# Side-chain swaps in a minibinder for a Kiritimatiellaceae repressor

The starting design is a 90-residue minibinder with no well-defined position on its target, a transcriptional repressor (or one domain of it) from a Kiritimatiellaceae bacterium.

Target sequence: MKKQRTTQQRKVIEEICFSSTCPLSIDDIESRGKEILATLNRVTVYRNLNRMVDAGELTRFSHPEKGTLYEQANRPHHHHFFCKTCEATFELPGCGLSLKKQTPAGFIVEGHEVFLNGVCAACAS

Starting binder: QNYEFRPVTILSATLISETEDDGYTYEYELTVEFDGVEYSGTLTLDSEEPEDFEEELIGATADVMTDEKGVYASLKENPDYAFKLEEIPQ

Predicted structure:
């Protein structure tokens, strides 16, 4: 059986993930990837996403409405604003939360996610 | 959390088409059992020479995952070869 498709698919998936400035769902990655390589398959997308998360190259998080999203790891701490009108994602710098005061004794906090949903300035005008 | 893959064994492989166009393209109907339910799917294989993949496929391991769009599998030893599974009606 031929082996060459795994390497081609990996490169396409990596290019999409590392060139994107916003979080992507698996559907986003699959759809964009098939525009570059029509034989891209969904199982291979999952396998590579799992590998990249395990290697610390991507961060995976859950959005209440969009489901599981992927973005490049090792970025400055930031949060996400989702505009419901244009569906654009905006990065929000910094963190204003003090989690230490709100965390029960004995709990170990390994991270947090803050999602803001609303209407961006362009869509609100 | 990563999506989980579970191993299954290919129970049957039946050649359903063969096309010659600058090489050979074969379609096989495969069956597996997953969580007590039988599934079938179609796998497309390419070769430069005439080849019979039945013996290689029967008994091979596939990795199965399920999401909101369906049940999907790929061959463990050849992950480039992936296919969608559909439940076989009872």
């Amino acid at each position: 059986m031929k082996k060459q498709r795994t390497t081609q698919q990996r490169k396409v998936i990596e290019e999409i993930c590392f060139s994107s400035t916003c979080p992507l769902s698996i559907d986003d990655i699959e759809s964009r990837g098939k525009e570059i390589l029509a034989t891209l398959n969904r199982v291979t997308v999952y396998r590579n996403l799992n590998r990249m998360v395990d290697a610390g190259e991507l961060t995976r998080f859950s959005h209440p409405e969009k489901g599981t999203l992927y973005e490049q790891a090792n970025r400055p701490h930031h949060h996400h604003f989702f505009c419901k009108t244009c569906e654009a994602t905006f990065e929000l710098p910094g963190c204003g939360l003090s989690l230490k005061k709100q965390t029960p004794a004995g709990f170990i906090v390994e991270g947090h996610e803050v999602f803001l949903n609303g209407v961006c300035a362009a869509c609100a005008s | 959390q990563n999506y989980e893959f579970r191993p299954v064994t290919i129970l049957s492989a039946t050649l359903i088409s063969e096309t010659e166009d600058d090489g050979y393209t074969y379609e096989y109907e495969l069956t597996v059992e997953f969580d007590g339910v039988e599934y079938s799917g179609t796998l497309t294989l390419d070769s430069e020479e005439p080849e019979d993949f039945e013996e290689e496929l029967i008994g091979a391991t596939a990795d199965v995952m399920t999401d909101e769009k369906g049940v999907y599998a790929s061959l463990k030893e050849n992950p480039d070869y992936a296919f969608k599974l559909e439940e076989i009606p009872q």

All structures and binding outcomes here are computed, and none has been tested experimentally. Each variant is built on, and compared with, the best design so far, called the template.

## F5E

The binder's Phe5 lies in a loop, with no contacts we can assign yet. With glutamate there, the binder ends up binding worse in the prediction. It still lacks a settled position, so contacts cannot explain the drop.

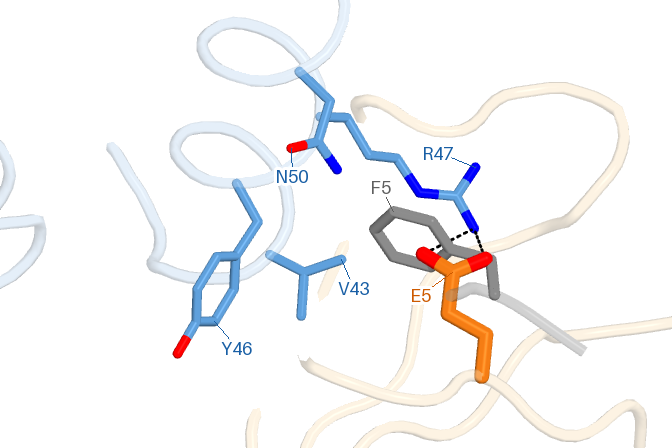
F5E near target Val43, Tyr46, Arg47 and Asn50, with the old side chain gray, the new one orange and target residues blue. The close-ups each come from a single predicted structure, whose polar contacts are dashed; the description keeps to bonds found in a majority of the models.

## L45I + E49D + P79E

The binder's Leu45 is in strand 3, while Glu49 and Pro79 are in loops; none has a known partner. With these swaps in place, the binder is predicted to outbind the template, and this variant replaces it.

A defined interface appears. Ile45 rests against target Met1, Glu79 forms a salt bridge with target Arg47, and Asp49 makes no lasting contact. The greasy contact and the charge pair may both help, though we cannot divide the credit.

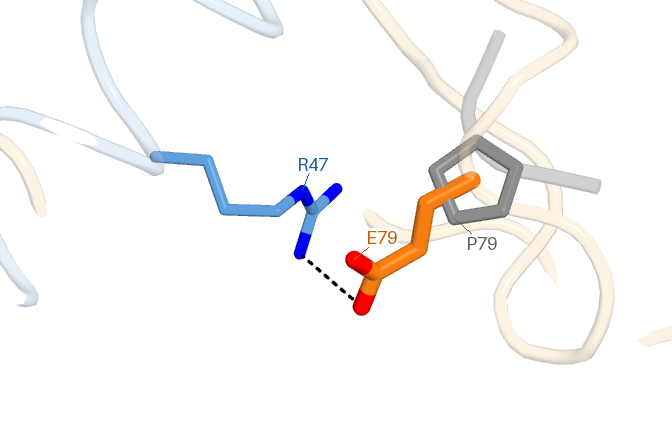
P79E beside target Arg47.

## I45V + E56A + N78S + D80Q

The binder's Ile45 and Glu56 touch target Met1, and Asn78 touches target Lys3. Binder Asp80 lies against target Lys3, Arg5 and Thr6, hydrogen bonding to Thr6 and the backbone of Gln4. Predicted binding strength for this variant is far lower than the template's.

The binder loses its defined position. All four swaps alter contacts with the target's N-terminal segment, which suggests that this segment is an anchor.

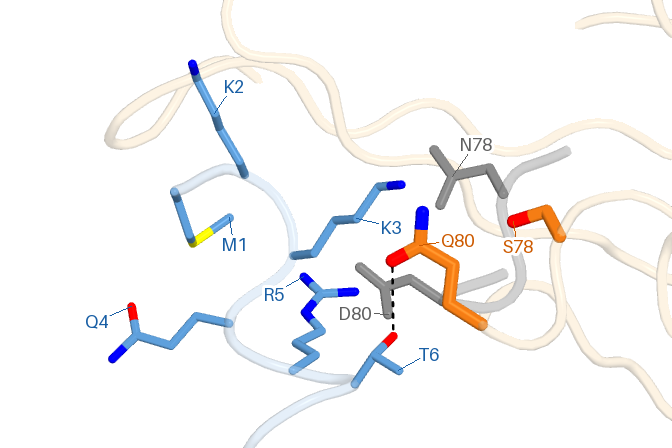
D80Q and N78S beside target Met1 through Thr6.

## L30D

The binder's Leu30, in strand 2, has no persistent target contact. The computed outcome of L30D is a loss of binding. Docking becomes uncertain, perhaps through an effect on the fold: aspartate is a poor strand former and is costly to bury.

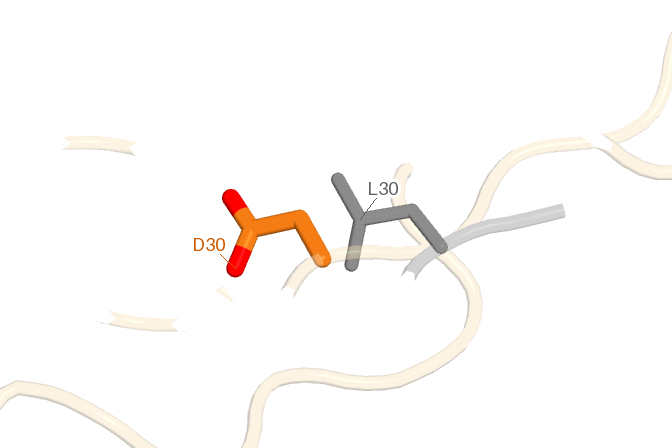
L30D, with no target residue close enough to draw.

## M65I

Consider binder Met65, in strand 4, which leans on target Tyr46. Swapping it for isoleucine greatly helps predicted binding, and gives us a new template.

Ile65 touches the same tyrosine, while the binder's Tyr3 loses a hydrogen bond to target Thr68, so the contacts alone do not explain the gain. Plausibly, the stiffer, β-branched isoleucine steadies the strand and offers the ring a better-shaped surface.

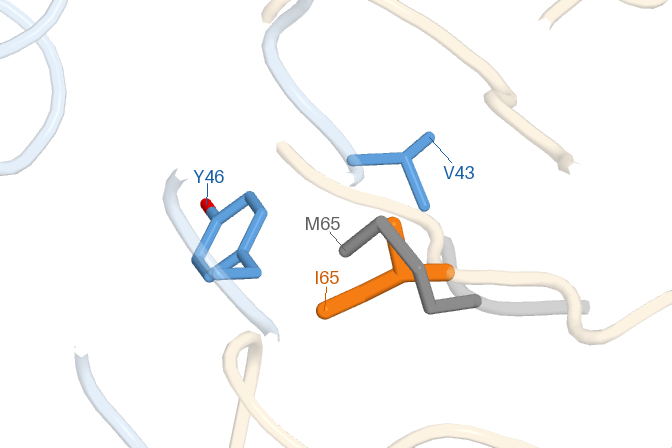
M65I beside target Val43 and Tyr46.

## F5Y + K69N + L85V

The binder's Phe5 now sits against target Val43, Tyr46 and Arg47. Its Lys69 forms a salt bridge with target Asp27 but lies near the like-charged Arg42, and its Leu85 has no regular partner. With these swaps, the binder ends up binding far worse in the model.

No reliable placement remains. Losing the lysine's charge or adding a hydroxyl at a tight spot could be responsible, as could an effect of Val85 on the fold.

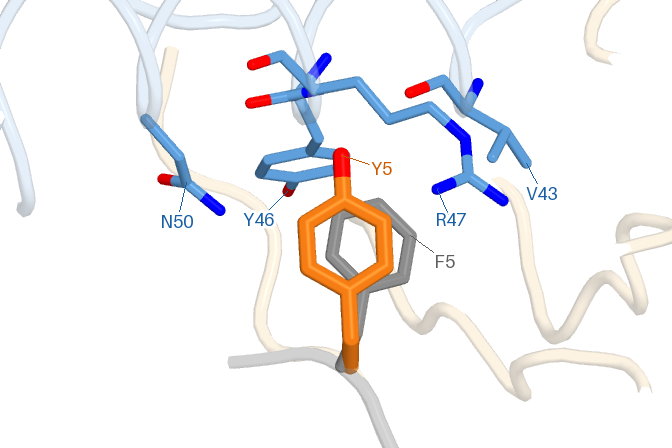
F5Y, laid onto the earlier design's pose, near target Val43, Tyr46, Arg47 and Asn50.

## F5P + L30V + D80R + A82G

The binder's Phe5 covers target Val43, Tyr46 and Arg47, while Leu30 has no stable contact. Binder Asp80 hydrogen bonds along target Gln4 to Thr6, and Ala82 touches target Asn41. With all four swaps in place, the binder is predicted to outperform the template, and they carry forward.

Pro5 touches only target Val43, which binder Ile65 now also reaches. Arg80 lies along target Lys2, Lys3, Gln4 and Thr39. Gly82 just grazes target Asn41, Val30 still lacks a partner, and binder Tyr3 regains its bond to target Thr68. The interface seems to have resettled, and no single swap can be credited from this variant.

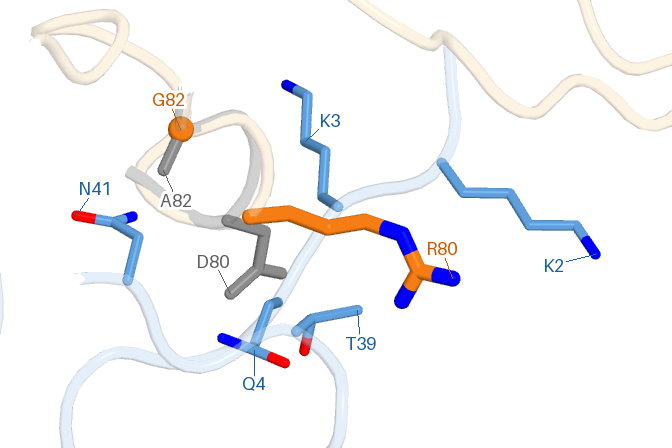
D80R and A82G near target Lys2, Lys3, Gln4, Thr39 and Asn41, with the old binder laid onto the new pose.

## E79K

The binder's Glu79 forms a salt bridge with target Arg47 and hydrogen bonds to target Gln9 and, through its backbone, Asn41. Binding strength for the E79K variant is computed to be far below the template's.

Lys79 makes backbone hydrogen bonds to those last two residues and still touches Arg47, but the salt bridge is gone. Turning attraction into repulsion is the likely cause.

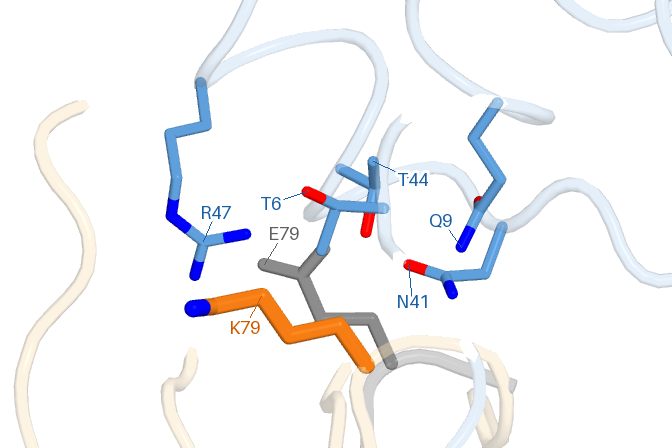
E79K among target Thr6, Gln9, Asn41, Thr44 and Arg47.

## I45W

The binder's Ile45 nestles against target Met1. The predicted outcome of I45W is weaker binding.

Trp45 finds no consistent partner, and neighboring Asp46 loses its backbone hydrogen bond with target Lys2. The large ring probably fits poorly where the target's N-terminus meets strand 3.

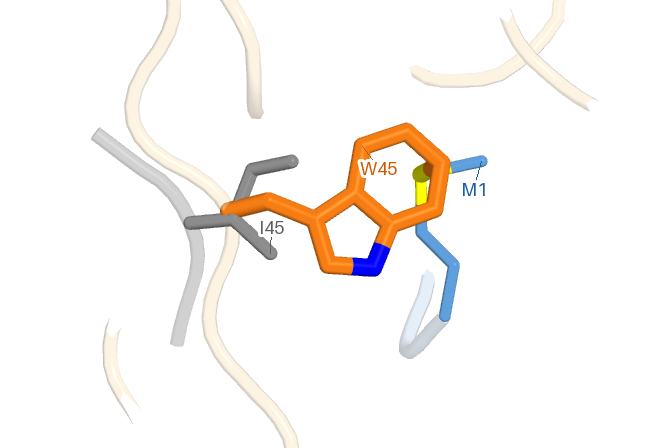
I45W beside target Met1.

## D63M

Take binder Asp63, in strand 4, which also forms a salt bridge with target Arg47. Replacing it with methionine badly hurts predicted binding.

The binder no longer docks convincingly. A neutral side chain cannot replace the charge pair, which suggests that Arg47 needs both of its acidic partners.

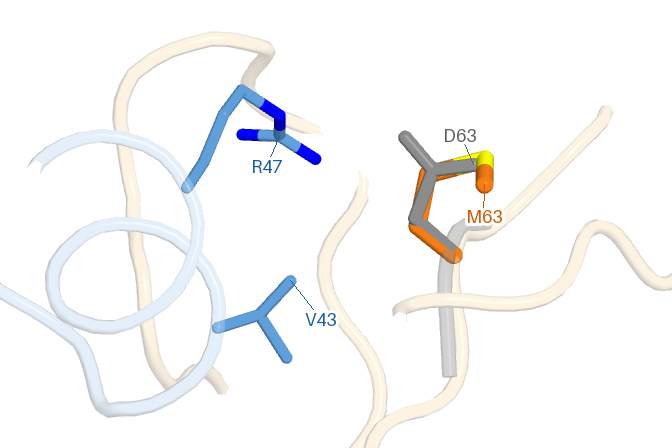
D63M, laid onto the earlier design's pose, near target Val43 and Arg47.

## P5S + F53K + A73K + R80M

The binder's Pro5 contacts target Val43, which Ala73 only brushes. Its Phe53 touches target Met1, and Arg80 spans target Lys2 to Gln4 and Thr39. With these swaps, the binder ends up with far worse modelled binding.

Its position becomes unclear. Nonpolar residues near Met1 and Val43 turn polar or charged, and two lysines are added opposite a basic surface; either could contribute.

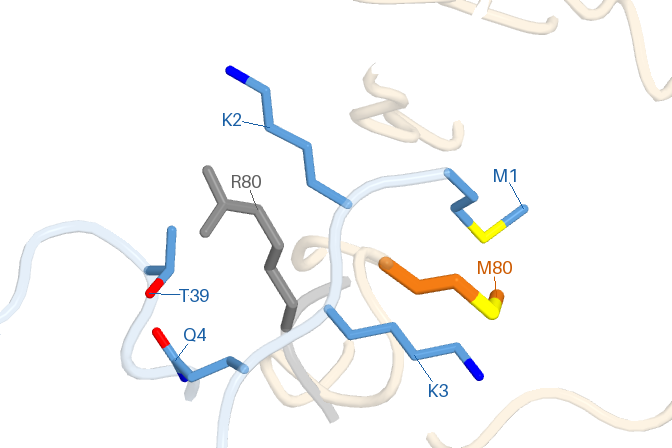
R80M, laid onto the earlier design's pose, near target Met1 through Gln4 and Thr39.

## D67E

The binder's Asp67, in strand 4, pairs with target Arg42 and hydrogen bonds to target Tyr46. With D67E in place, the binder is expected to underperform the template.

Glu67 keeps both interactions, but nearby binder Lys69 loses its salt bridge to target Asp27. The extra methylene may nudge the adjoining loop out of place.

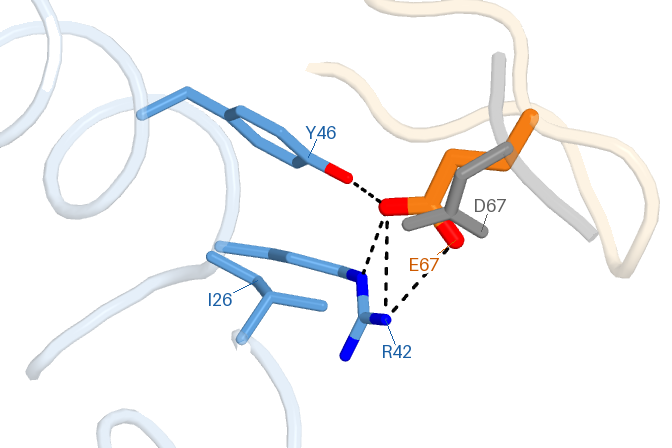
D67E near target Ile26, Arg42 and Tyr46.

## R80D

This swap restores the original aspartate where binder Arg80 lies along target Lys2 to Gln4 and Thr39. Predicted binding strength is lower than the template's.

Asp80 hydrogen bonds to target Gln9 and the Gln4 backbone but misses Lys2, Lys3 and Thr39. Binder Ser74 and Asn78 also lose hydrogen bonds. In this setting, arginine's reach seems to matter more than its like charge with the target's lysines.

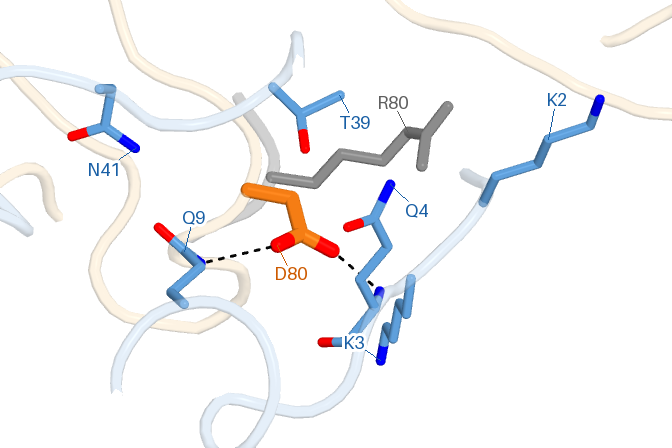
R80D near target Lys2, Lys3, Gln4, Gln9, Thr39 and Asn41.

## Y3T + D67H + N78D + R80W

The binder's Tyr3 touches target Arg60 and Thr68, and Asp67 holds target Arg42 and Tyr46. Binder Asn78 bonds to the backbone of target Lys2, while Arg80 runs along the same segment. The computed outcome is a large loss of binding.

No dependable docking survives. Several separate anchors change at once, so we cannot single one out.

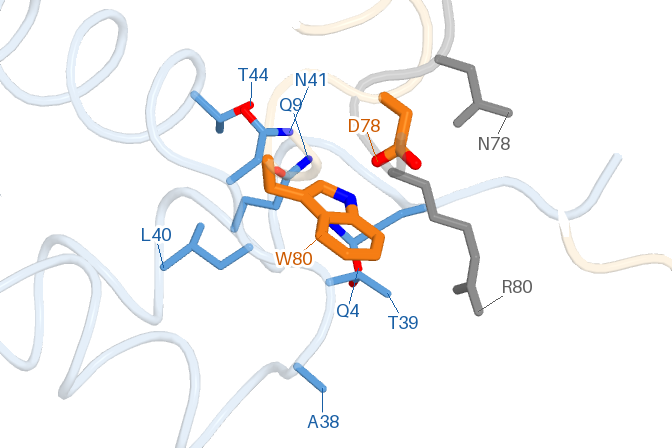
R80W and N78D, laid onto the earlier design's pose, near target Gln4, Gln9, Ala38 through Asn41, and Thr44.

## Y3R + E4Q + D67E

Now consider binder Tyr3, against target Arg60 and Thr68; Glu4, hydrogen bonded to target Asn50 near the like-charged Asp54; and Asp67, bound to target Arg42 and Tyr46. Together these swaps greatly weaken predicted binding.

Arg3 keeps a backbone bond to target Asn50 but trades the tyrosine's other partners for Tyr46. Gln4 scarcely reaches Asn50, and Glu67 retains the aspartate's partners. D67E alone costs less, so the changes at positions 3 and 4 probably add to the damage.

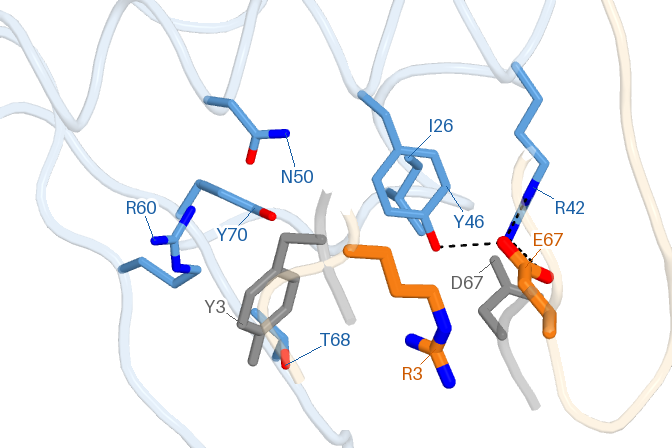
Y3R and D67E near target Ile26, Arg42, Tyr46, Asn50, Arg60, Thr68 and Tyr70.

## L75E

The binder's Leu75, in strand 5, only skims target Met1. With glutamate there, the binder ends up binding far worse in the prediction.

It loses its defined position, which so light a contact hardly explains. A charge may disrupt the binder's own packing or the nonpolar surroundings of Met1.

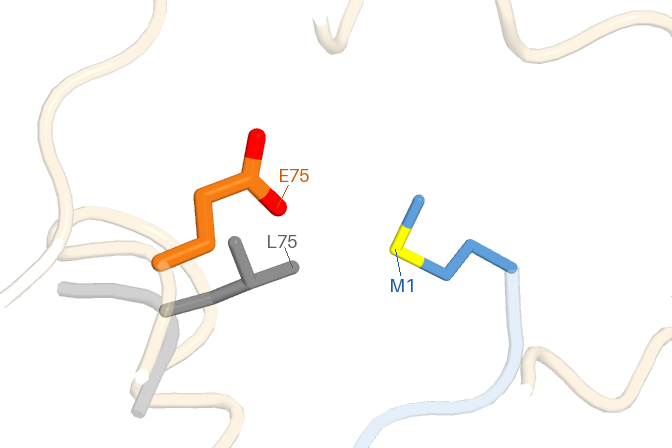
L75E, laid onto the earlier design's pose, near target Met1.

## The best design and what the target wants

The best design is the F5P + L30V + D80R + A82G variant, which inherits L45I + E49D + P79E and M65I. It has a confidently modelled interface and far better predicted binding than the start.

Final binder: QNYEPRPVTILSATLISETEDDGYTYEYEVTVEFDGVEYSGTLTIDSEDPEDFEEELIGATADVITDEKGVYASLKENERYGFKLEEIPQ

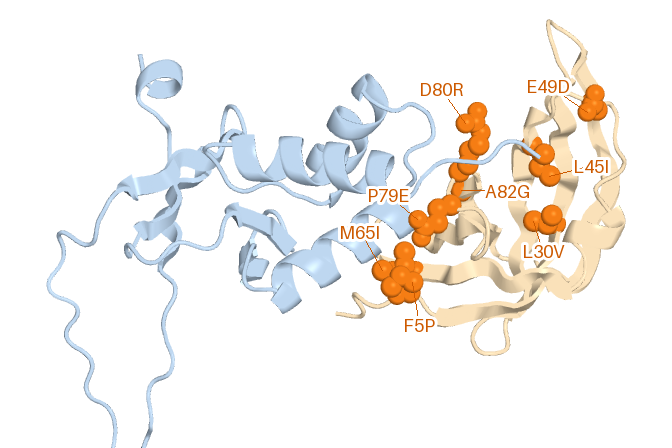
The whole final complex, with the target pale blue, the binder pale orange and side chains that differ from the start as orange spheres.

The predictions favor acidic partners for the target's arginines: binder Asp63 and Glu79 for Arg47, and the short Asp67 for Arg42, with binder Lys69 paired to target Asp27. They favor compact nonpolar residues against target Val43 and Tyr46, especially binder Ile65, with Pro5 alongside.

At the target's N-terminus, the favored design places Ile45 and Phe53 against Met1, uses Asp46, Asn78 and Tyr81 to hydrogen bond to the Lys2 backbone, and lays the long Arg80 along the segment. At the other edge, binder Tyr3 and Glu4 hold target Asn50, with the tyrosine reaching Arg60 and Thr68.

The predictions argue against removing or reversing the charges facing target Arg47, enlarging binder positions 45 or 67, and putting acids at binder positions 30 or 75, even though those two make little or no contact with the target.